# Designing a minibinder for a bacterial SnoaL-like protein

The starting design is a helical, 75-residue minibinder set against a bacterial SnoaL-like domain-containing protein.

Target sequence: MDATRDDIEQVRRAKARYARFLDTKDWDGFAALFEPNVRVRMFDPAGNIIVSHDDRDSFVEAARVGLEGGQSIHQMHNDEIDRVSEDEISAIWSMEDMIIFRPGSVGPGRMHGYGHYHELWRRGPDGWRIARLELRRTILEFTEK

Starting design: MSEKEAKLNAVKYIEKFAESVDDEDDAEEIFELAEEFMHSSVSEAENVFKRLDKLAKKHDAKDMRNFLYRYFSTF

Here is the predicted structure of the unmutated complex.
């Protein structure tokens, strides 16, 4: 279906912007990728919840607090993107990131991690936005400050 | 698990840290930090976690420090 291909390409491009907005600290751009009531769940390599967010503002603020003053690179690979309904697309991404945390933060000196994003994207008036997001870590490595 | 439920689990983890500490003043401070965390915004939580990390370092609480590391490392 030609319309499905176009929608999937829009989602693929939006996820590429997700990574870039995080790494360039474009918080307005990053926030625009989410529904206001997005559900975010983050899992450690043992499958336990690290943190949950029940709205966009909570998640965006957490990203700002964690990344501001530091450096990051987020890379996504091996996308599996499927239409679920007329207005819903599911996506799974392999991912890798590295974060060098700002001096004086509570975190480590750096983190190098791997995992999979599991997402539900929903069509809205202004384009596709994330309605549900999980990051399921498989590897998390920390280096002390 | 909801945001509130995940926060309650983190509070229990902090309280277990407090229970493991022999110094009564430090244990009381950690319990107070658990209460502060429960009612904190995301940005306020960082300051609570900085104070927790100092106590976790002091008491060589590696599990508590690993928890703190994971909290702001996943996006």
């Amino acid at each position: 279906m030609d319309a499905t291909r176009d929608d999937i390409e829009q989602v693929r491009r939006a996820k590429a912007r997700y990574a870039r907005f995080l790494d360039t600290k474009d918080w307005d751009g990053f926030a625009a990728l989410f529904e206001p009531n997005v559900r975010v769940r983050m899992f450690d390599p043992a499958g336990n919840i690290i943190v949950s967010h029940d709205d966009r503002d909570s998640f965006v603020e957490a990203a700002r607090v964690g990344l501001e003053g530091g450096q990051s690179i987020h890379q996504m690979h091996n996308d599996e993107i499927d239409r679920v309904s007329e207005d819903e697309i599911s996506a799974i991404w392999s991912m890798e990131d590295m974060i060098i945390f700002r001096p004086g933060s509570v975190g480590p000196g750096r983190m190098h991690g791997y995992g999979h994003y599991h997402e539900l994207w929903r069509r809205g008036p202004d384009g596709w936005r994330i309605a549900r997001l999980e990051l399921r870590r498989t590897i998390l490595e920390f280096t002390e400050k | 698990m909801s945001e509130k439920e995940a926060k309650l689990n983190a509070v229990k983890y902090i309280e277990k840290f407090a229970e493991s500490v022999d110094d009564e003043d430090d244990a009381e401070e950690i319990f107070e930090l658990a209460e502060e965390f429960m009612h904190s915004s995301v940005s306020e939580a960082e300051n609570v976690f900085k104070r927790l990390d100092k106590l976790a370092k002091k008491h060589d609480a590696k599990d508590m420090r690993n928890f703190l590391y994971r909290y702001f490392s996943t996006f």

The binder's N-terminus lies along the target's Ile49 to Asp54 stretch. Helix 3 meets the target helix bearing Glu61, Ala62 and Val65, as well as the loop around Val106. Helix 4 spans from that loop to the target's Ile50 and Val51, then leads into a short tail, whose Phe75 sits among target residues Leu22, Ala63 and Leu67.

All structures and outcomes here are computed, with a score of the predicted interface standing in for measurement. Each step edits the working design, the best one so far.

## Helices 1, 3 and 4 against the target

What does A6T do in helix 1? It leaves predicted binding about the same and is not kept. Ala6 only grazes the target's Ile49 and Ser52, whereas threonine rests on both and hydrogen-bonds to the Ser52 backbone. The binder's Met1, Arg70 and Phe72 lose some packing, which may cancel the gain.

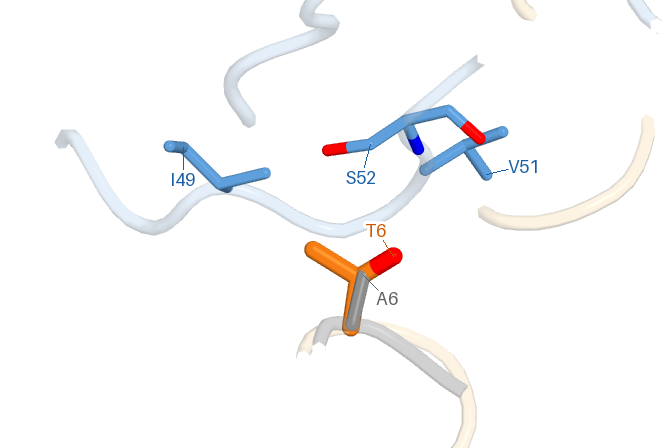
A6T with the old side chain in gray, the new one in orange, and target residues Ile49, Val51 and Ser52 in blue. In every panel, a dashed line is a polar contact in that particular model; the text goes by what most predictions agree on, which may be fewer bonds.

Does removing a charge with E3Q matter? Expected affinity hardly moves, so Glu3 stays. Glutamate hydrogen-bonds to the target's Ser58 and Asp54 backbone, but lies near the like charges of Asp54 and Asp55. Glutamine gives up those side-chain bonds while its backbone bonds to Ser52 and Asp54. Relief from repulsion may balance the loss.

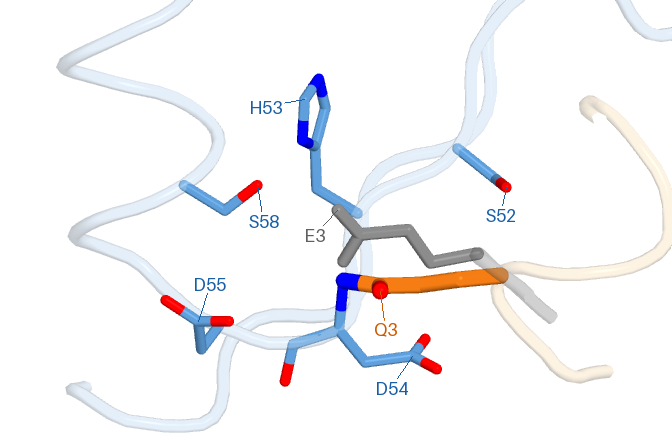
E3Q beside target residues Ser52, His53, Asp54, Asp55 and Ser58.

How does V42A fare in helix 3? It is predicted to weaken binding. Alanine still touches the target's Glu61 and Ala62, but probably covers them less fully than branched valine. The binder's Glu3 also loses contact with target His53.

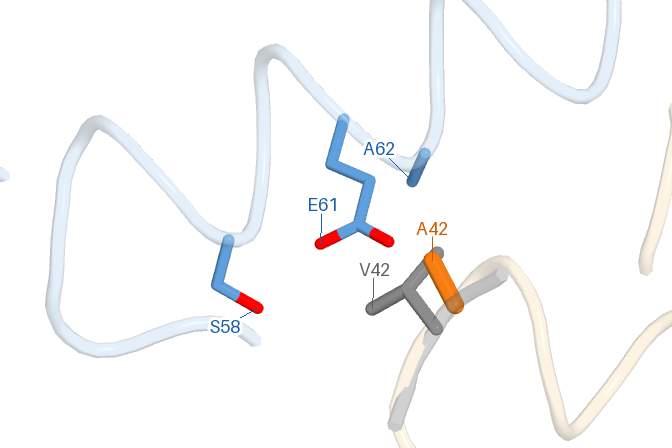
V42A with the target's Ser58, Glu61 and Ala62.

What follows from Y71A in helix 4? The edit is expected to reduce affinity. Tyr71 lies against the target's Val51, which alanine scarcely reaches, so the ring seems to provide useful cover for this nonpolar part of the strand.

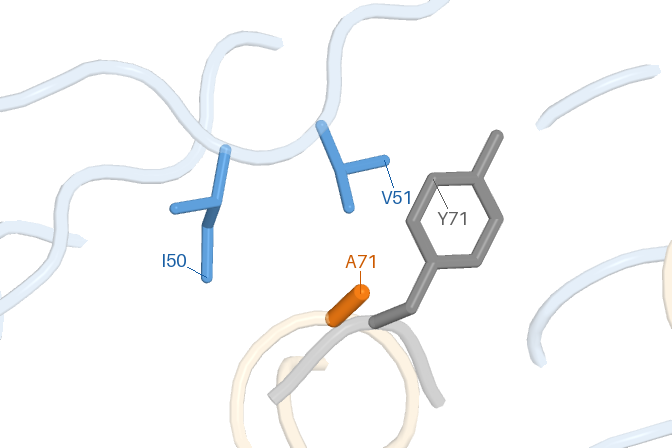
Y71A next to target Ile50 and Val51.

What about K4A in helix 1? It is far inferior by the score. Neither lysine nor alanine holds a steady contact with the target, so direct contacts do not explain the drop. The binder's nearby Met1 and Glu3 lose contacts along the target's Ile49 to His53 stretch, suggesting an indirect effect on the N-terminus.

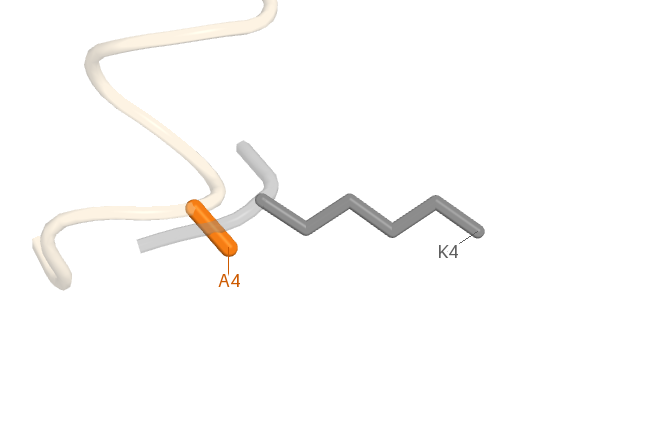
K4A, with the old binder laid onto the new pose and no target residue close enough to draw.

How does Y71F, which removes only a hydroxyl, compare? It is predicted to weaken binding greatly. Phenylalanine keeps tyrosine's contact with target Val51, but the binder's Glu3 loses its hydrogen bonds to target Asp54. Local packing does not explain why this costs more than alanine does, and a ring alone appears insufficient.

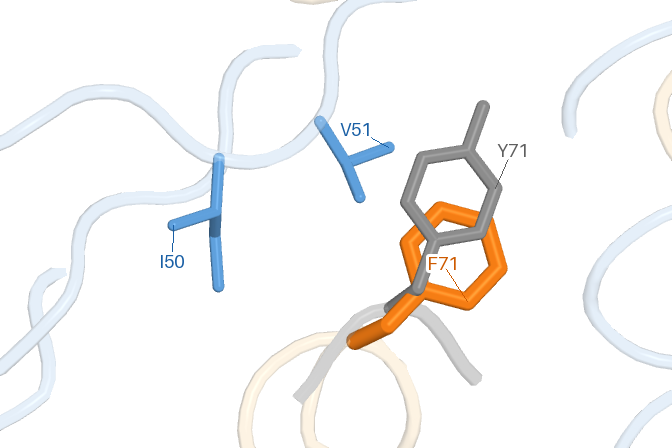
Y71F alongside the target's Ile50 and Val51.

What is the effect of E46A in helix 3? Predicted affinity falls. Glu46 leans on the target's Val65 and forms a salt bridge with Arg102. Alanine loses the bridge and most of the packing, so both length and negative charge probably help here.

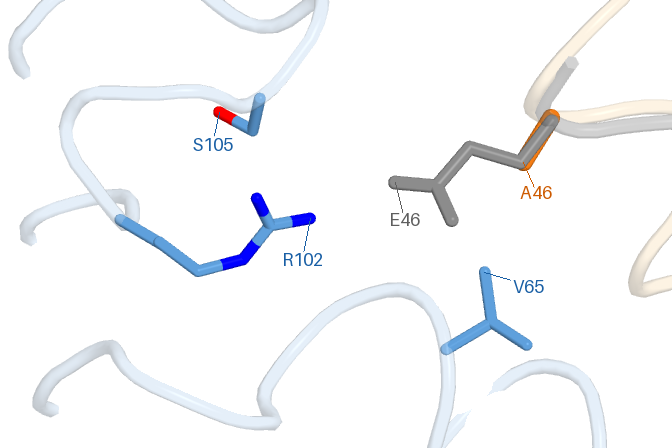
E46A with target residues Val65, Arg102 and Ser105.

What happens with R65F in helix 4? The result is far inferior by the score, and its placement on the target is uncertain. Arg65 only brushes the target's Glu144, and without a reliable structure nothing can be said of phenylalanine's contacts.

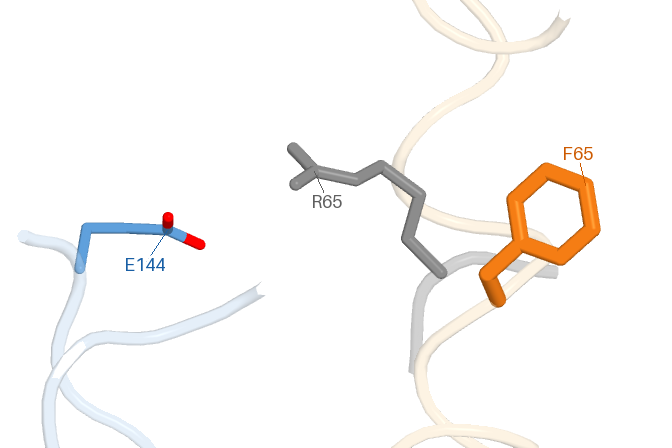
R65F and the target's Glu144.

And R65M, with a flexible side chain at the same site? It is expected to reduce affinity sharply. Methionine finds no lasting partner, and the binder's N-terminal contacts rearrange. Both replacements remove a positive charge near target Glu144, so electrostatic attraction may matter more than arginine's faint contact suggests.

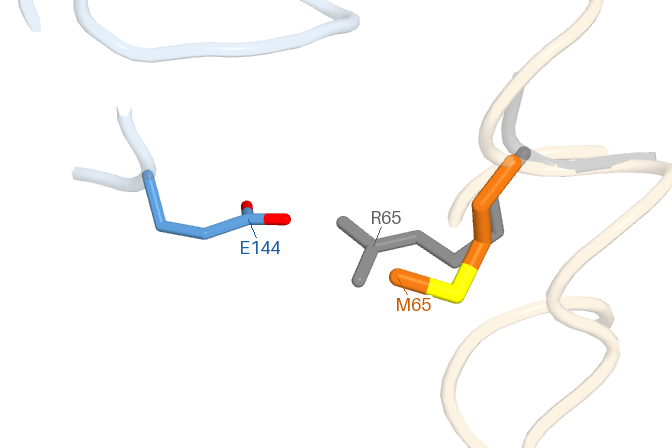
R65M shown with target Glu144.

How does S43N play out in helix 3? It is inferior by the score. Serine only skims the target's Glu61 and Val65, while asparagine presses against Glu61 and hydrogen-bonds to it. The binder's Met1 and Glu3, however, lose backbone bonds to target Ser52 and Asp54 respectively, in a rearrangement that may outweigh the local gain.

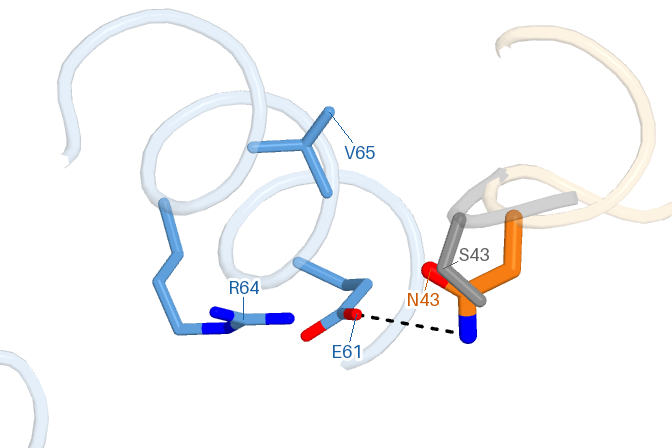
S43N near target residues Glu61, Arg64 and Val65.

What does Y69F do in helix 4? It is predicted to strengthen binding and enters the working design. The ring still lies on the target's Gly107, Pro108, Phe142 and Glu144, though its hydrogen bond to Glu144 is gone. The binder's Arg65 now forms a salt bridge with that glutamate, while its Ser73 meets target Phe101 and its Thr74 hydrogen-bonds to target Arg137. Removing the hydroxyl may free Glu144 for a charged partner and let the tail settle.

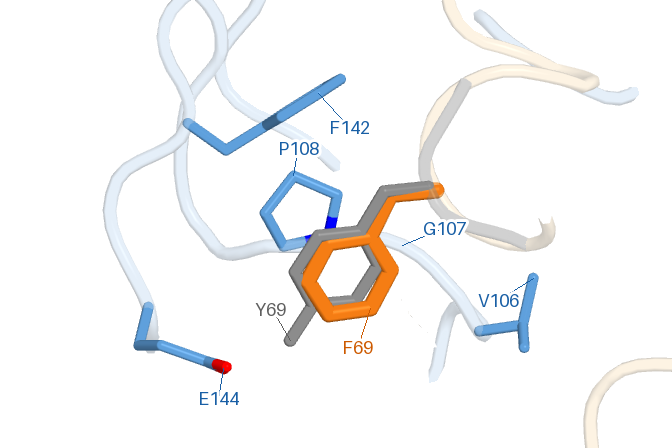
Y69F among the target's Val106, Gly107, Pro108, Phe142 and Glu144.

## The tail pocket and the target's strands

How does F75V fare at the tip of the tail? Against the new working design, it is predicted to weaken binding greatly. Valine keeps the backbone hydrogen bonds to target Tyr18 and Tyr117 and still touches Leu22, Ala63 and Leu67. It misses phenylalanine's contacts with Phe59, Ala62 and Gly66, probably leaving this hydrophobic pocket underfilled.

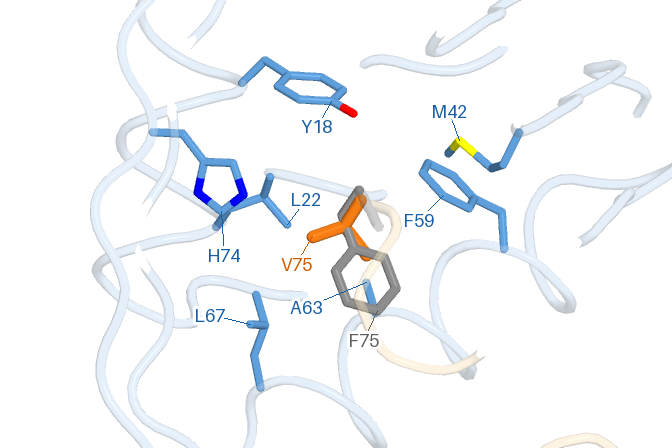
F75V with target residues including Tyr18, Leu22, Phe59, Ala63 and Leu67.

What comes of R70L in helix 4? Expected affinity drops steeply. Leucine retains arginine's packing against the target's Asp44, Ile50 and Leu140, but loses the salt bridge to Asp44 and the contact with Phe142. The site seems to suit a long side chain that crosses nonpolar surface and ends in a positive charge.

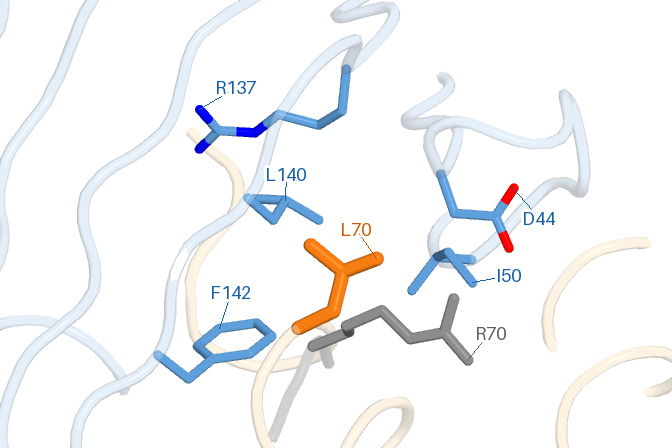
R70L amid the target's Asp44, Ile50, Arg137, Leu140 and Phe142.

What does the nonpolar edit E3L do in helix 1? It is expected to reduce affinity. Glutamate's packing and its bonds to target Asp54 and Ser58 give way to just a backbone bond with Ser52. Since glutamine is tolerated here, polarity probably matters more than charge.

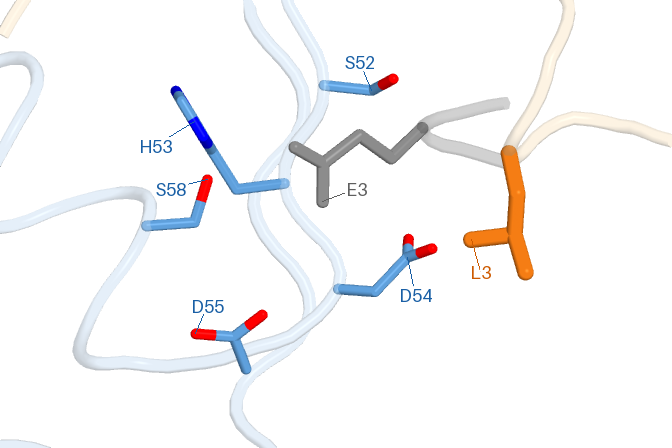
E3L with the target's Ser52, His53, Asp54, Asp55 and Ser58.

How does the pocket respond to F75M? The design is far inferior by the score. Methionine preserves the backbone bonds and reaches target Leu22, Phe59, Ala63 and Leu67, but not Ala62 or Gly66. A flexible chain apparently cannot match the ring's broad, flat face.

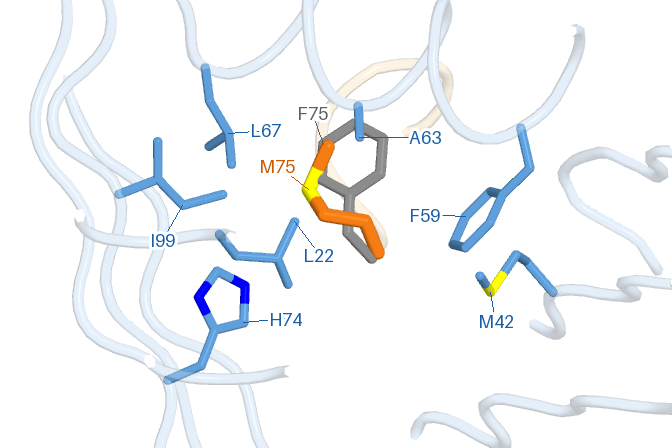
F75M with target residues including Leu22, Phe59, Ala63 and Leu67.

And to F75L? This too is predicted to weaken binding by a wide margin. Leucine makes only glancing contact with the target's Phe59, Ala62 and Ala63, and the backbone bonds to Tyr18 and Tyr117 disappear. Together, the replacements suggest that the pocket needs aromatic size and shape as well as hydrophobicity.

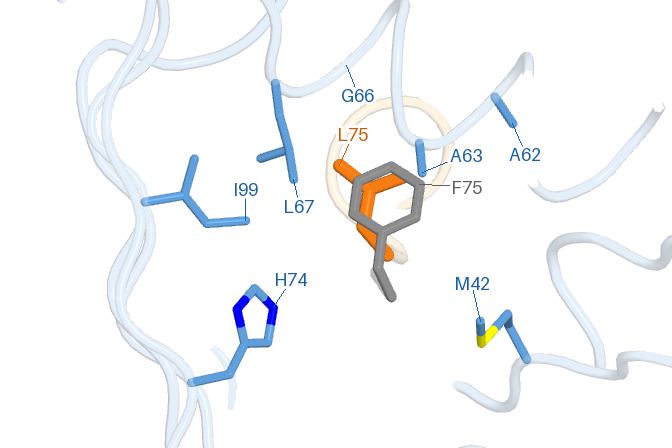
F75L with target residues including Ala62, Ala63, Gly66 and Leu67.

## Helix 1 at the rim of the interface

What does lengthening a side chain with N9Q do? It is expected to enhance affinity and joins Y69F in the working design. Asparagine has no steady target contact, and glutamine only brushes target Ile49, which explains little. The benefit may be indirect: the binder's Phe72 gains contact with target Ala62 and its Ser73 with target Phe142, although Phe75 loses its backbone bond to target Tyr18.

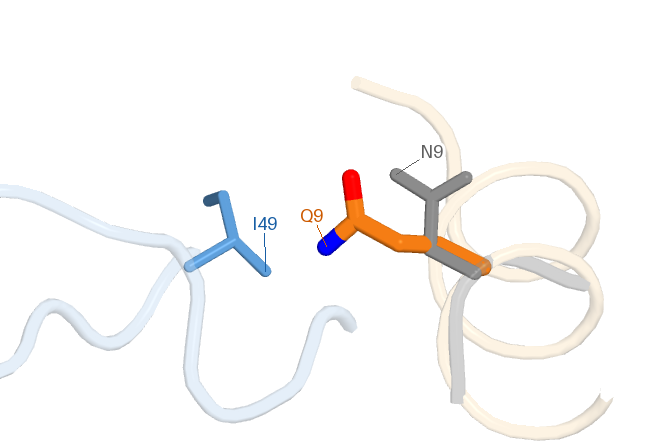
N9Q beside the target's Ile49.

Does V11A, farther along the helix, make a difference? Predicted binding is essentially unchanged, so Val11 stays. Neither side chain holds a contact with the target, consistent with a position that contributes little to the interface.

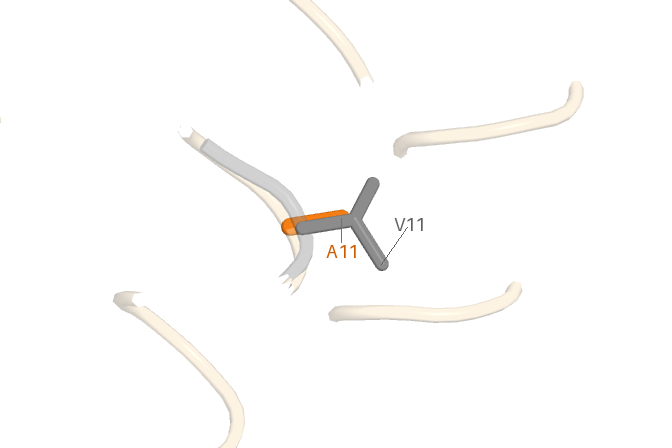
V11A, with no target residue near enough to be drawn.

## The whole interface

The best design overall is N9Q+Y69F. It is superior to the start by the score, and its interface is predicted with confidence.

Final design: MSEKEAKLQAVKYIEKFAESVDDEDDAEEIFELAEEFMHSSVSEAENVFKRLDKLAKKHDAKDMRNFLFRYFSTF

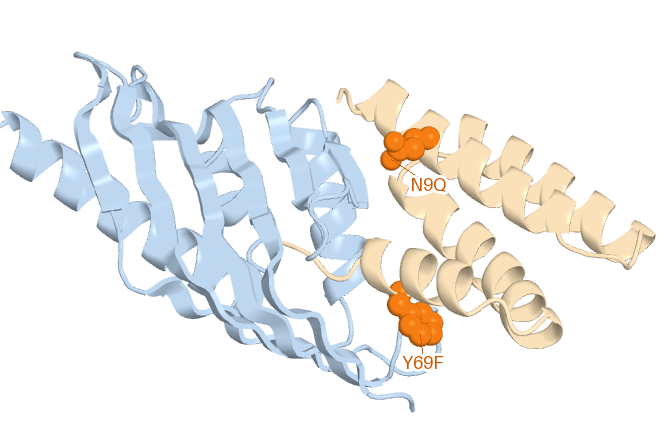
The final complex, with the target in pale blue, the binder in pale orange and the side chains changed by N9Q+Y69F as orange spheres.

## What this target wants from a binder

The predictions favor phenylalanine at binder position 75, filling the pocket lined by the target's Leu22, Phe59, Ala63 and Leu67. They also favor complementary charges, with the binder's Arg70, Arg65 and Glu46 facing the target's Asp44, Glu144 and Arg102 respectively, though the Arg65 salt bridge appears in only some models.

For packing, the preferred binder residues are Phe69 against target Pro108 and Phe142, Tyr71 on target Val51, and Val42 on target Glu61 and Ala62. In helix 1, the predictions favor glutamate or glutamine at position 3, along with Lys4 and Gln9, whose value direct contacts do not explain.

They argue against aliphatic replacements for the binder's Phe75, nonpolar replacements for its charged partners, and trimming Lys4, Val42 or Tyr71. An added hydrogen bond, as at binder positions 6 and 43, brings no predicted gain in these steps, where contacts elsewhere slip, so each edit is best judged across the whole interface.